The target is the 1,4-alpha-glucan branching enzyme from Bacteroidota, or possibly one domain of it.

Target sequence: METSKQTSNHQQIKQWAEERNGVPTRIKGTGNSTSDGVLRIHFPEHSNADDFEEISWDDFFETFDDKNLNFLYQDEKEDGETSTFHKFVNKD

Starting binder sequence: SIREELEEYRKKFGISEEKLEDLIEDVREVVSKLSNYETIKNIAIDIISDYGKDMSYKAKEKMAKLLIEYVRQQ

This is the structural model for those sequences.
Amino acid sequence: METSKQTSNHQQIKQWAEERNGVPTRIKGTGNSTSDGVLRIHFPEHSNADDFEEISWDDFFETFDDKNLNFLYQDEKEDGETSTFHKFVNKD
Amino acid sequence: SIREELEEYRKKFGISEEKLEDLIEDVREVVSKLSNYETIKNIAIDIISDYGKDMSYKAKEKMAKLLIEYVRQQ
Repeated sequence: METSKQTSNHQQIKQWAEERNGVPTRIKGTGNSTSDGVLRIHFPEHSNADDFEEISWDDFFETFDDKNLNFLYQDEKEDGETSTFHKFVNKD
Repeated sequence: SIREELEEYRKKFGISEEKLEDLIEDVREVVSKLSNYETIKNIAIDIISDYGKDMSYKAKEKMAKLLIEYVRQQ
């Protein structure tokens, strides 16, 4: 049974991401403003960045809060390796 | 079926049944907002990378194609 954590704490999310070399982004073509678009934390080792627009953490969290999201994540995979699993879920 | 093929990849990549449902929903959101297939596929590959382990790029690409097809048939 896998146990995922949830948080809305900005510093906790930022720390989790930066420890894994994650970059705050939004998916290109899914928004027209800094408070819009589909959020992703992009890990450069997984795929090229061509379809992801890097944004500031401030802009990332503005969208995160505006969409009333929580951050679902795991620290480690089942085998003990560092996990990059994350998902944005609505609080309700 | 596509769902049966997805189950084979789920097991191969060590993705739980609950996480496969989450993965499907993540891809559904991307498909709902974009129209360019190559762009959707590249993003799906990135999403799959966060879910599983022991995944070659080619295997991730094959699973991404299946996920997109599955979602589009819904």

All the structures and binding outcomes described here were computed; none was measured in an experiment.

### Variant 1: D50W

Asp50 sat on helix 3 of the binder. It made a salt bridge with the target's Arg40, hydrogen bonds to His46 and Thr84, and contacts with Phe43 and Thr84. Its backbone also paired with that of Phe85. The edit put a large aromatic ring in place of this small acid.

Against the target, D50W made for a far worse binder, by prediction, and the template was kept. The model gave no reliable placement for Trp50, so its contacts cannot be read. The likely problem was bulk, along with the loss of a charge facing Arg40.

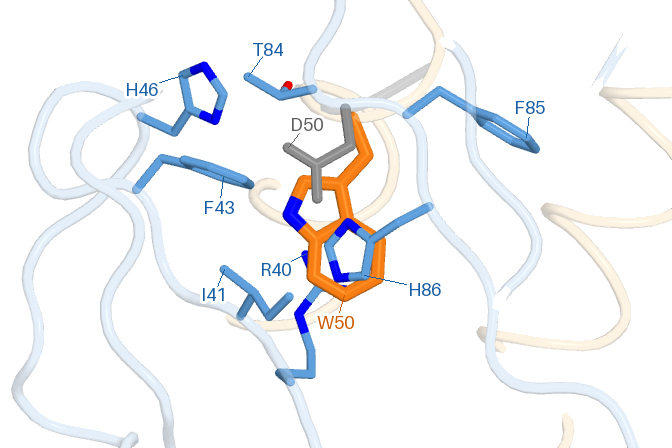
D50W laid onto the earlier design's pose, with the old side chain in gray, the new one in orange and target residues including Arg40, His46 and Thr84 in blue. Throughout, dashed lines are the polar contacts of just the one model drawn; the description keeps to bonds found in a majority of the models.

### Variant 2: Y51I

Tyr51, the next residue on helix 3, rested against the target's Phe85. The edit replaced its aromatic ring with a smaller, branched aliphatic chain.

Predicted binding verdict, Y51I in the binder: steady. The template did not change. Ile51 still touched Phe85, and the binder's Asp22 now reached it too, while Asp50 lost its side-chain contacts with Thr84 but hydrogen-bonded to it through its backbone. Probably any greasy side chain can cover Phe85 here, with no need for a ring.

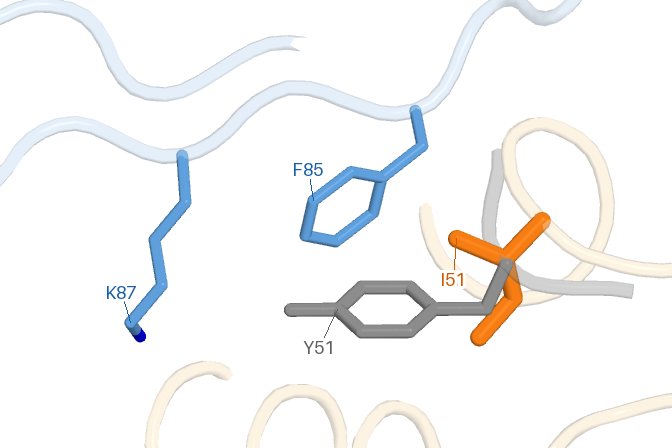
Y51I beside the target's Phe85 and Lys87.

### Variant 3: K33R

Lys33, on helix 2, lay against the target's Thr30 and Val38, with the like-charged Lys67 nearby. The edit kept the positive charge but changed the group carrying it.

The K33R variant was built from the template and, toward the target, was predicted to be neither stronger nor weaker. It was not carried forward. Arg33 kept the old contacts and added side-chain hydrogen bonds to the backbone of Thr30 and Asp36. It also stayed close to Lys67, and that unchanged repulsion may have limited any gain.

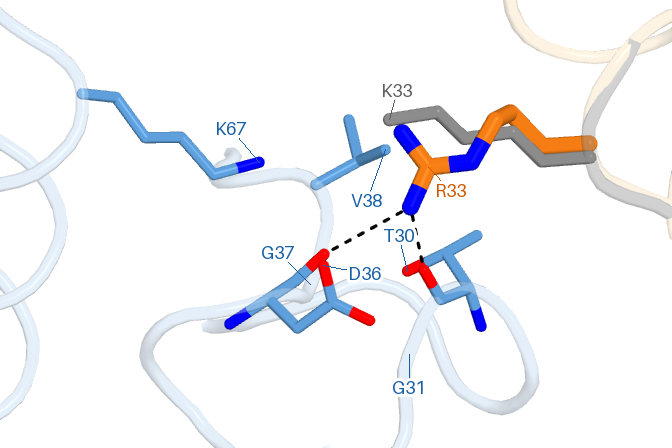
K33R near the target's Thr30, Asp36, Val38 and Lys67.

### Variant 4: D50E

This edit returned to Asp50, with its salt bridge to Arg40 and its links to Phe43, His46, Thr84 and Phe85. Glutamate has the same charge on a longer chain.

Note: D50E was expected to weaken the complex with the target, and the template stayed in place. Glu50 held the salt bridge with Arg40 and contact with Thr84, and gained a hydrogen bond to His86. It lost its links to Phe43, His46 and the backbone of Phe85. With the charge unchanged, the extra length is the likelier fault.

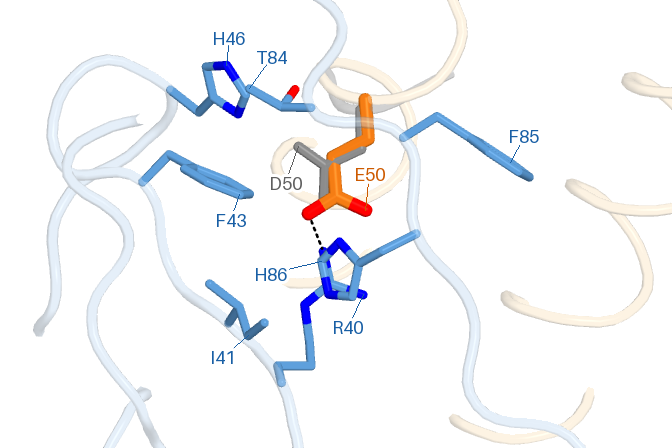
D50E among the target's Arg40, Phe43, His46, Thr84 and His86.

### Variant 5: K19R

Lys19, on helix 2, made a salt bridge with the target's Glu2, a hydrogen bond to Gln74 and contact with Phe85. The edit exchanged one positively charged side chain for another.

For K19R, predicted binding to the target was higher, so Arg19 joined the template. It hydrogen-bonded to Ser4 and Gln74 and still covered Phe85, though the contact with Glu2 was no longer seen. Elsewhere, the binder's Glu25 gained a salt bridge with Lys87, and Asn42 lost a hydrogen bond to Asp51. Arginine can form more hydrogen bonds than lysine, which probably suits this polar patch.

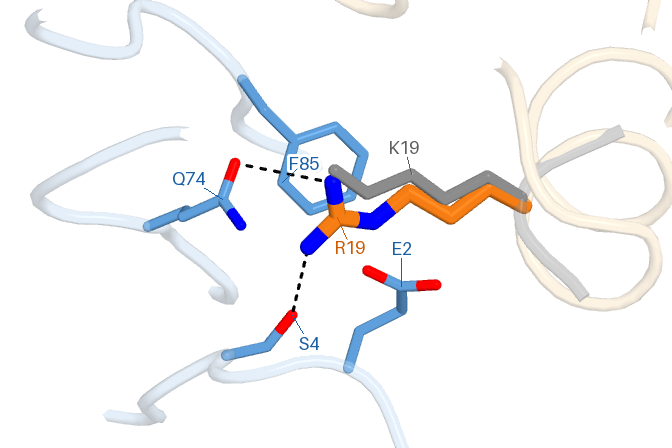
K19R beside the target's Glu2, Ser4, Gln74 and Phe85.

### Variant 6: R19F

Arg19 now hydrogen-bonded to Ser4 and Gln74 and lay on Phe85. The edit kept the bulk but removed the charge and all the hydrogen-bonding groups.

Against the target, R19F made for a worse binder in the predictions, and Arg19 was retained. Phe19 touched only Phe85, and the hydrogen bond from the backbone of Asp22 to Lys87 disappeared. Stacking on Phe85 apparently did not make up for the lost polar contacts.

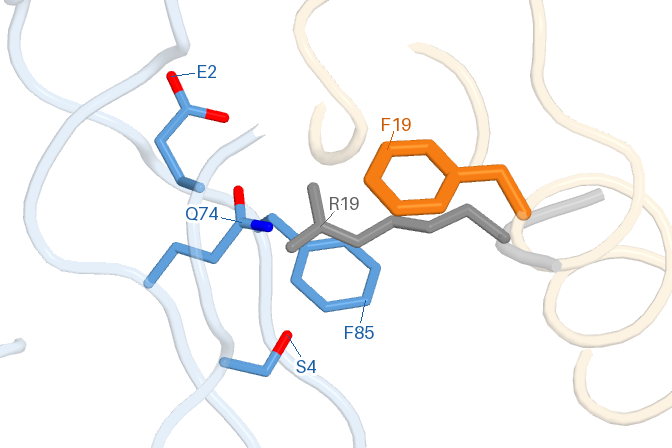
R19F beside the target's Glu2, Ser4, Gln74 and Phe85.

### Variant 7: D50Y

Asp50 still held its salt bridge with Arg40 and its polar links to His46, Thr84 and Phe85. Tyrosine brought a large ring with a hydroxyl group.

Predicted binding verdict, D50Y in the binder: much worsened. The template was unchanged. Tyr50 touched Arg40, Phe43, His46 and His86, hydrogen-bonded to the backbone of Ile41 and kept the backbone pairing with Phe85. Yet Arg19 lost both its hydrogen bonds, and Glu25 its salt bridge with Lys87. More contacts at position 50 did not help, probably because the ring was too large for the site.

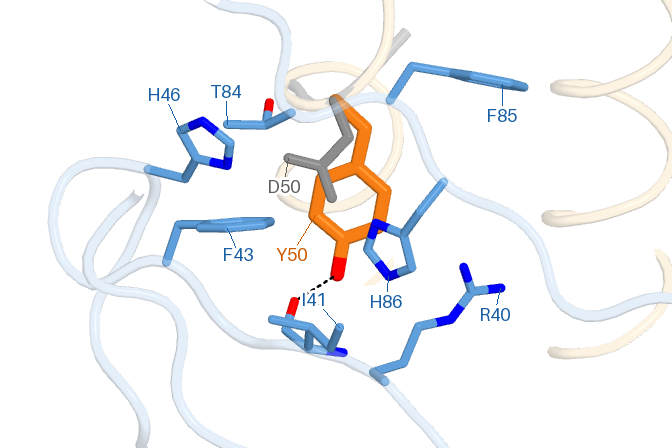
D50Y among the target's Arg40, Ile41, Phe43, His46 and His86.

### Variant 8: Y51F

Tyr51 lay against Phe85. The edit removed only its hydroxyl group.

The Y51F variant was built from the template. Toward the target, it was predicted to be neither stronger nor weaker, and Tyr51 remained. Phe51 made the same contact with Phe85. The hydroxyl had no listed partner on the target, which fits the lack of change.

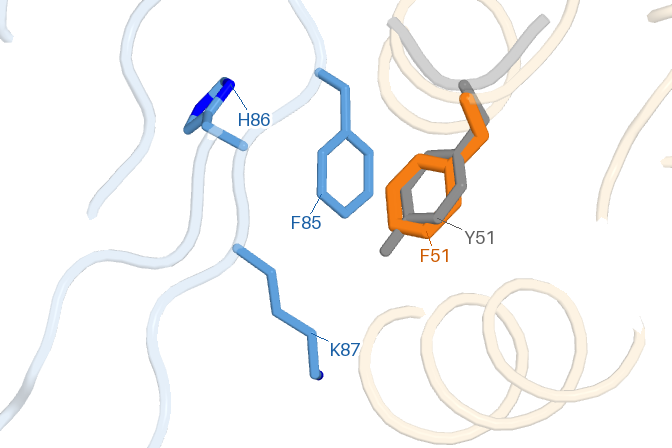
Y51F near the target's Phe85, His86 and Lys87.

### Variant 9: R19Q

Arg19 offered hydrogen bonds to Ser4 and Gln74 and cover for Phe85. Glutamine is polar too, but shorter and uncharged.

Note: R19Q was expected to weaken the complex with the target severely, so Arg19 stayed. Gln19 kept only a marginal contact with Gln74. New links elsewhere, from Asn42 to Asp51 and from Lys53 to Asp79, did not compensate. Polarity alone seems insufficient here; the reach and charge of arginine probably both matter.

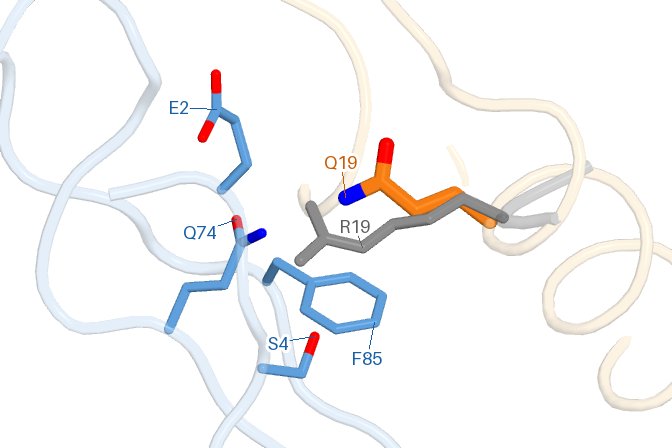
R19Q beside the target's Glu2, Ser4, Gln74 and Phe85.

### Variant 10: E29W

Glu29, on helix 2, touched the target's Val38 and had no charged partner there. The edit introduced a large aromatic side chain.

For E29W, predicted binding to the target was far lower, and the template was kept. Trp29 still touched Val38, but Asp22 and Glu25 both lost their polar links to Lys87. The likeliest explanation is size, with the bulky ring disturbing how the helix sat.

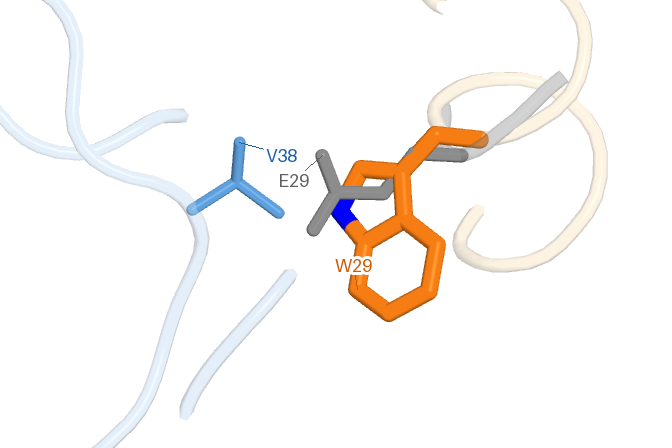
E29W beside the target's Val38.

### Variant 11: D22Y

Asp22, on helix 2, lay against Lys87 and hydrogen-bonded to it through its backbone. The edit swapped a small acid for a large aromatic residue.

Against the target, D22Y made for a better binder, as predicted, and Tyr22 entered the template. It covered Leu72 as well as Lys87, while Glu25 gained further contact with Lys87. An aromatic ring can sit well against both leucine and the aliphatic part of lysine, which probably outweighed the lost acid.

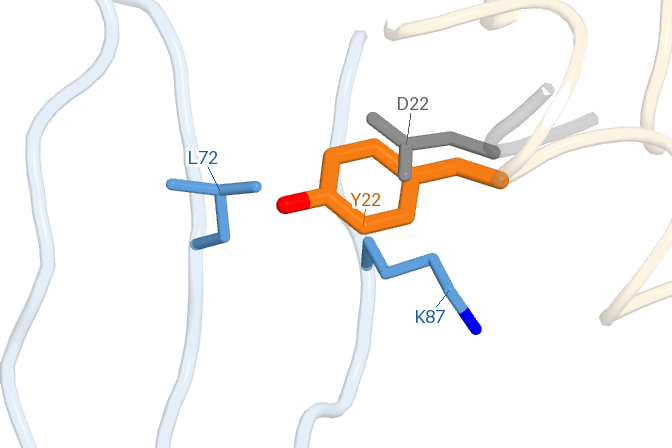
D22Y beside the target's Leu72 and Lys87.

### Variant 12: D50S

Asp50 still had its salt bridge with Arg40 and its contacts with Phe43, His46, Thr84 and Phe85. Serine is smaller and uncharged.

Predicted binding verdict, D50S in the binder: improved. Ser50 was carried forward. Its backbone hydrogen-bonded to Thr84 and paired with Phe85, and it kept contact with Thr84, but the links to Arg40, Phe43 and His46 were gone. The contact list alone does not explain the gain; a small side chain may simply fit this site better.

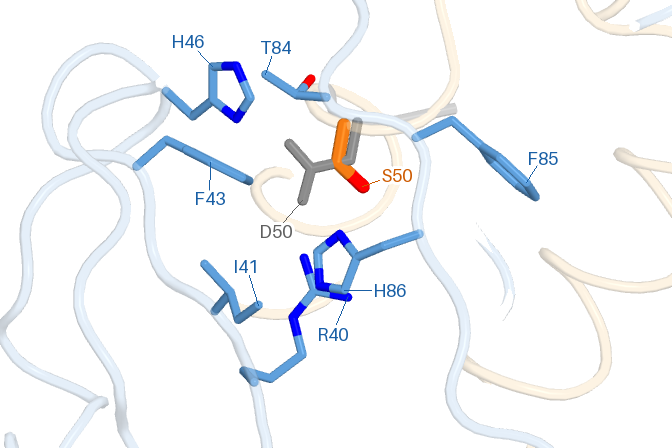
D50S among the target's Arg40, Phe43, His46, Thr84 and Phe85.

### Variant 13: E25D

Glu25, on helix 2, made a salt bridge with Lys87 and lay against it. The edit shortened the acid while keeping its charge.

The E25D variant was built from the template and, toward the target, was predicted to be neither stronger nor weaker. Glu25 stayed. Asp25 kept both contacts with Lys87, so the preserved charge probably explains the result.

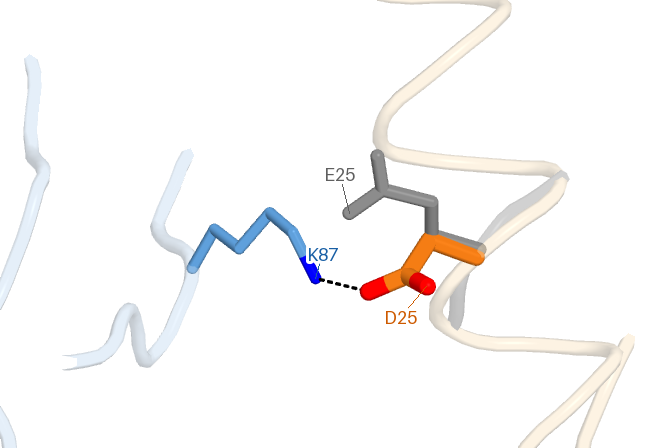
E25D beside the target's Lys87.

### Variant 14: Y22V

Tyr22 covered Leu72 and Lys87. Valine is also hydrophobic, but much smaller and not aromatic.

Note: Y22V was expected to weaken the complex with the target severely, and Tyr22 was kept. Val22 reached Lys87 but not Leu72, and Glu25 lost its contacts with Lys87. The smaller side chain probably left too much of this patch uncovered.

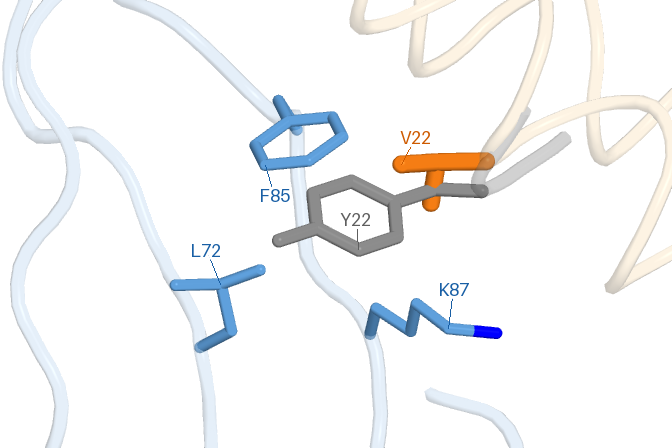
Y22V near the target's Leu72, Phe85 and Lys87.

### Variant 15: S50F

Ser50 lay against Thr84, with backbone hydrogen bonds to Thr84 and Phe85. The edit put a large, nonpolar ring there.

For S50F, predicted binding to the target was far lower, so Ser50 remained. Phe50 touched Phe43, His46 and Thr84, but both backbone hydrogen bonds were lost, as were Arg19's to Ser4 and Asp46's to His42. Bulk was again the likely cause.

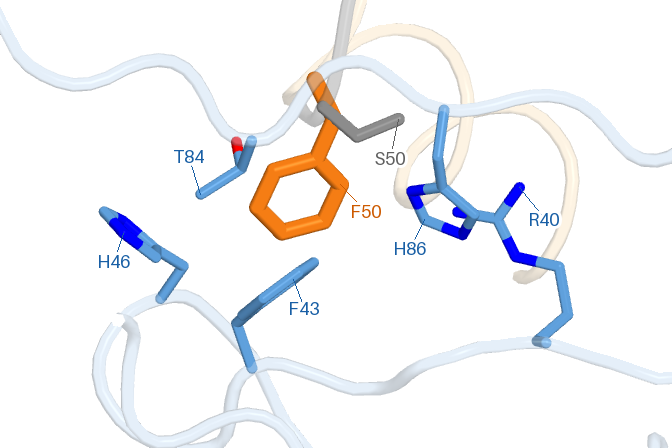
S50F among the target's Arg40, Phe43, His46, Thr84 and His86.

### Variant 16: E29L

Glu29 touched Val38. Leucine is of similar size but has no charge.

Against the target, E29L made for an essentially unchanged binder, by prediction, and the template kept Glu29. Leu29 made the same contact with Val38. The acid's charge apparently contributed little here.

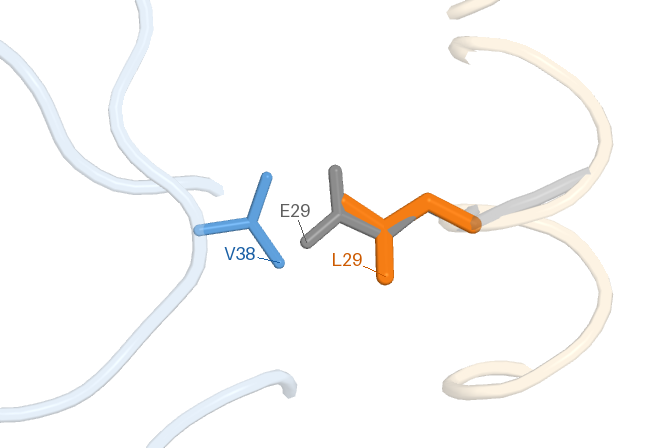
E29L beside the target's Val38.

### Variant 17: T39A

Thr39, at helix 3, rested against the target's Asp51. The edit trimmed it to a single methyl group.

Predicted binding verdict, T39A in the binder: steady. Thr39 was kept. Ala39 had almost no contact with Asp51, which suggests that the original touch counted for little.

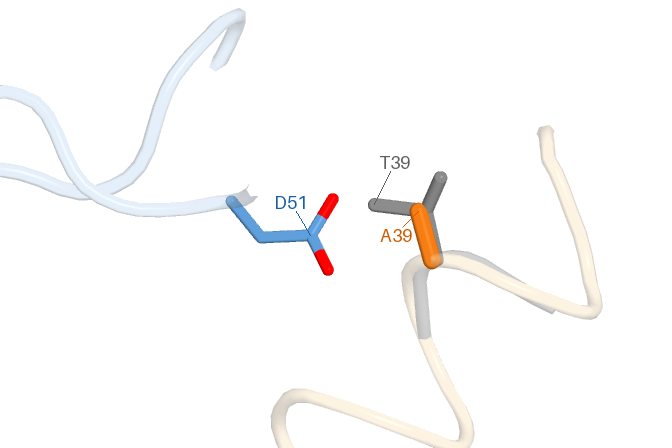
T39A beside the target's Asp51.

### The best design

The best design was the template carrying K19R, D22Y and D50S. It was predicted to bind far better than the starting design.

Final binder sequence: SIREELEEYRKKFGISEERLEYLIEDVREVVSKLSNYETIKNIAIDIISSYGKDMSYKAKEKMAKLLIEYVRQQ

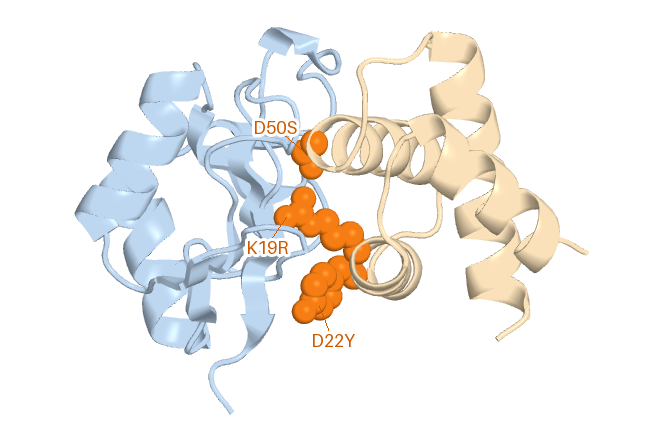
The whole final complex, with the target in pale blue, the binder in pale orange and the side chains that differ from the start as orange spheres.

### What this target wants from a binder

Positions 19, 22 and 50 carried the predicted gains. At 19, the predictions favor arginine, whose long, charged side chain serves Ser4, Gln74 and Phe85; lysine ranked lower, and phenylalanine and glutamine lost ground against arginine. At 22, they favor a large aromatic residue over Leu72 and Lys87, since tyrosine beat aspartate and valine fell far behind tyrosine. At 50, they favor a small residue: serine beat aspartate, while glutamate and every aromatic tried there did worse than the residue they replaced.

Other positions look more forgiving. An acid of either length served at 25, opposite Lys87. Position 51 accepted tyrosine, phenylalanine or isoleucine against Phe85, and 33 accepted lysine or arginine. Glutamate and leucine were equivalent at 29, but tryptophan is best avoided. Thr39 could be trimmed at no clear cost.

Asp46 made a salt bridge with Arg40, and Asp26 made one with Lys87. Neither was varied, so keeping them is sensible but untested. The broader lesson is that a longer contact list was no guarantee of a better prediction; the size of the side chain often mattered more.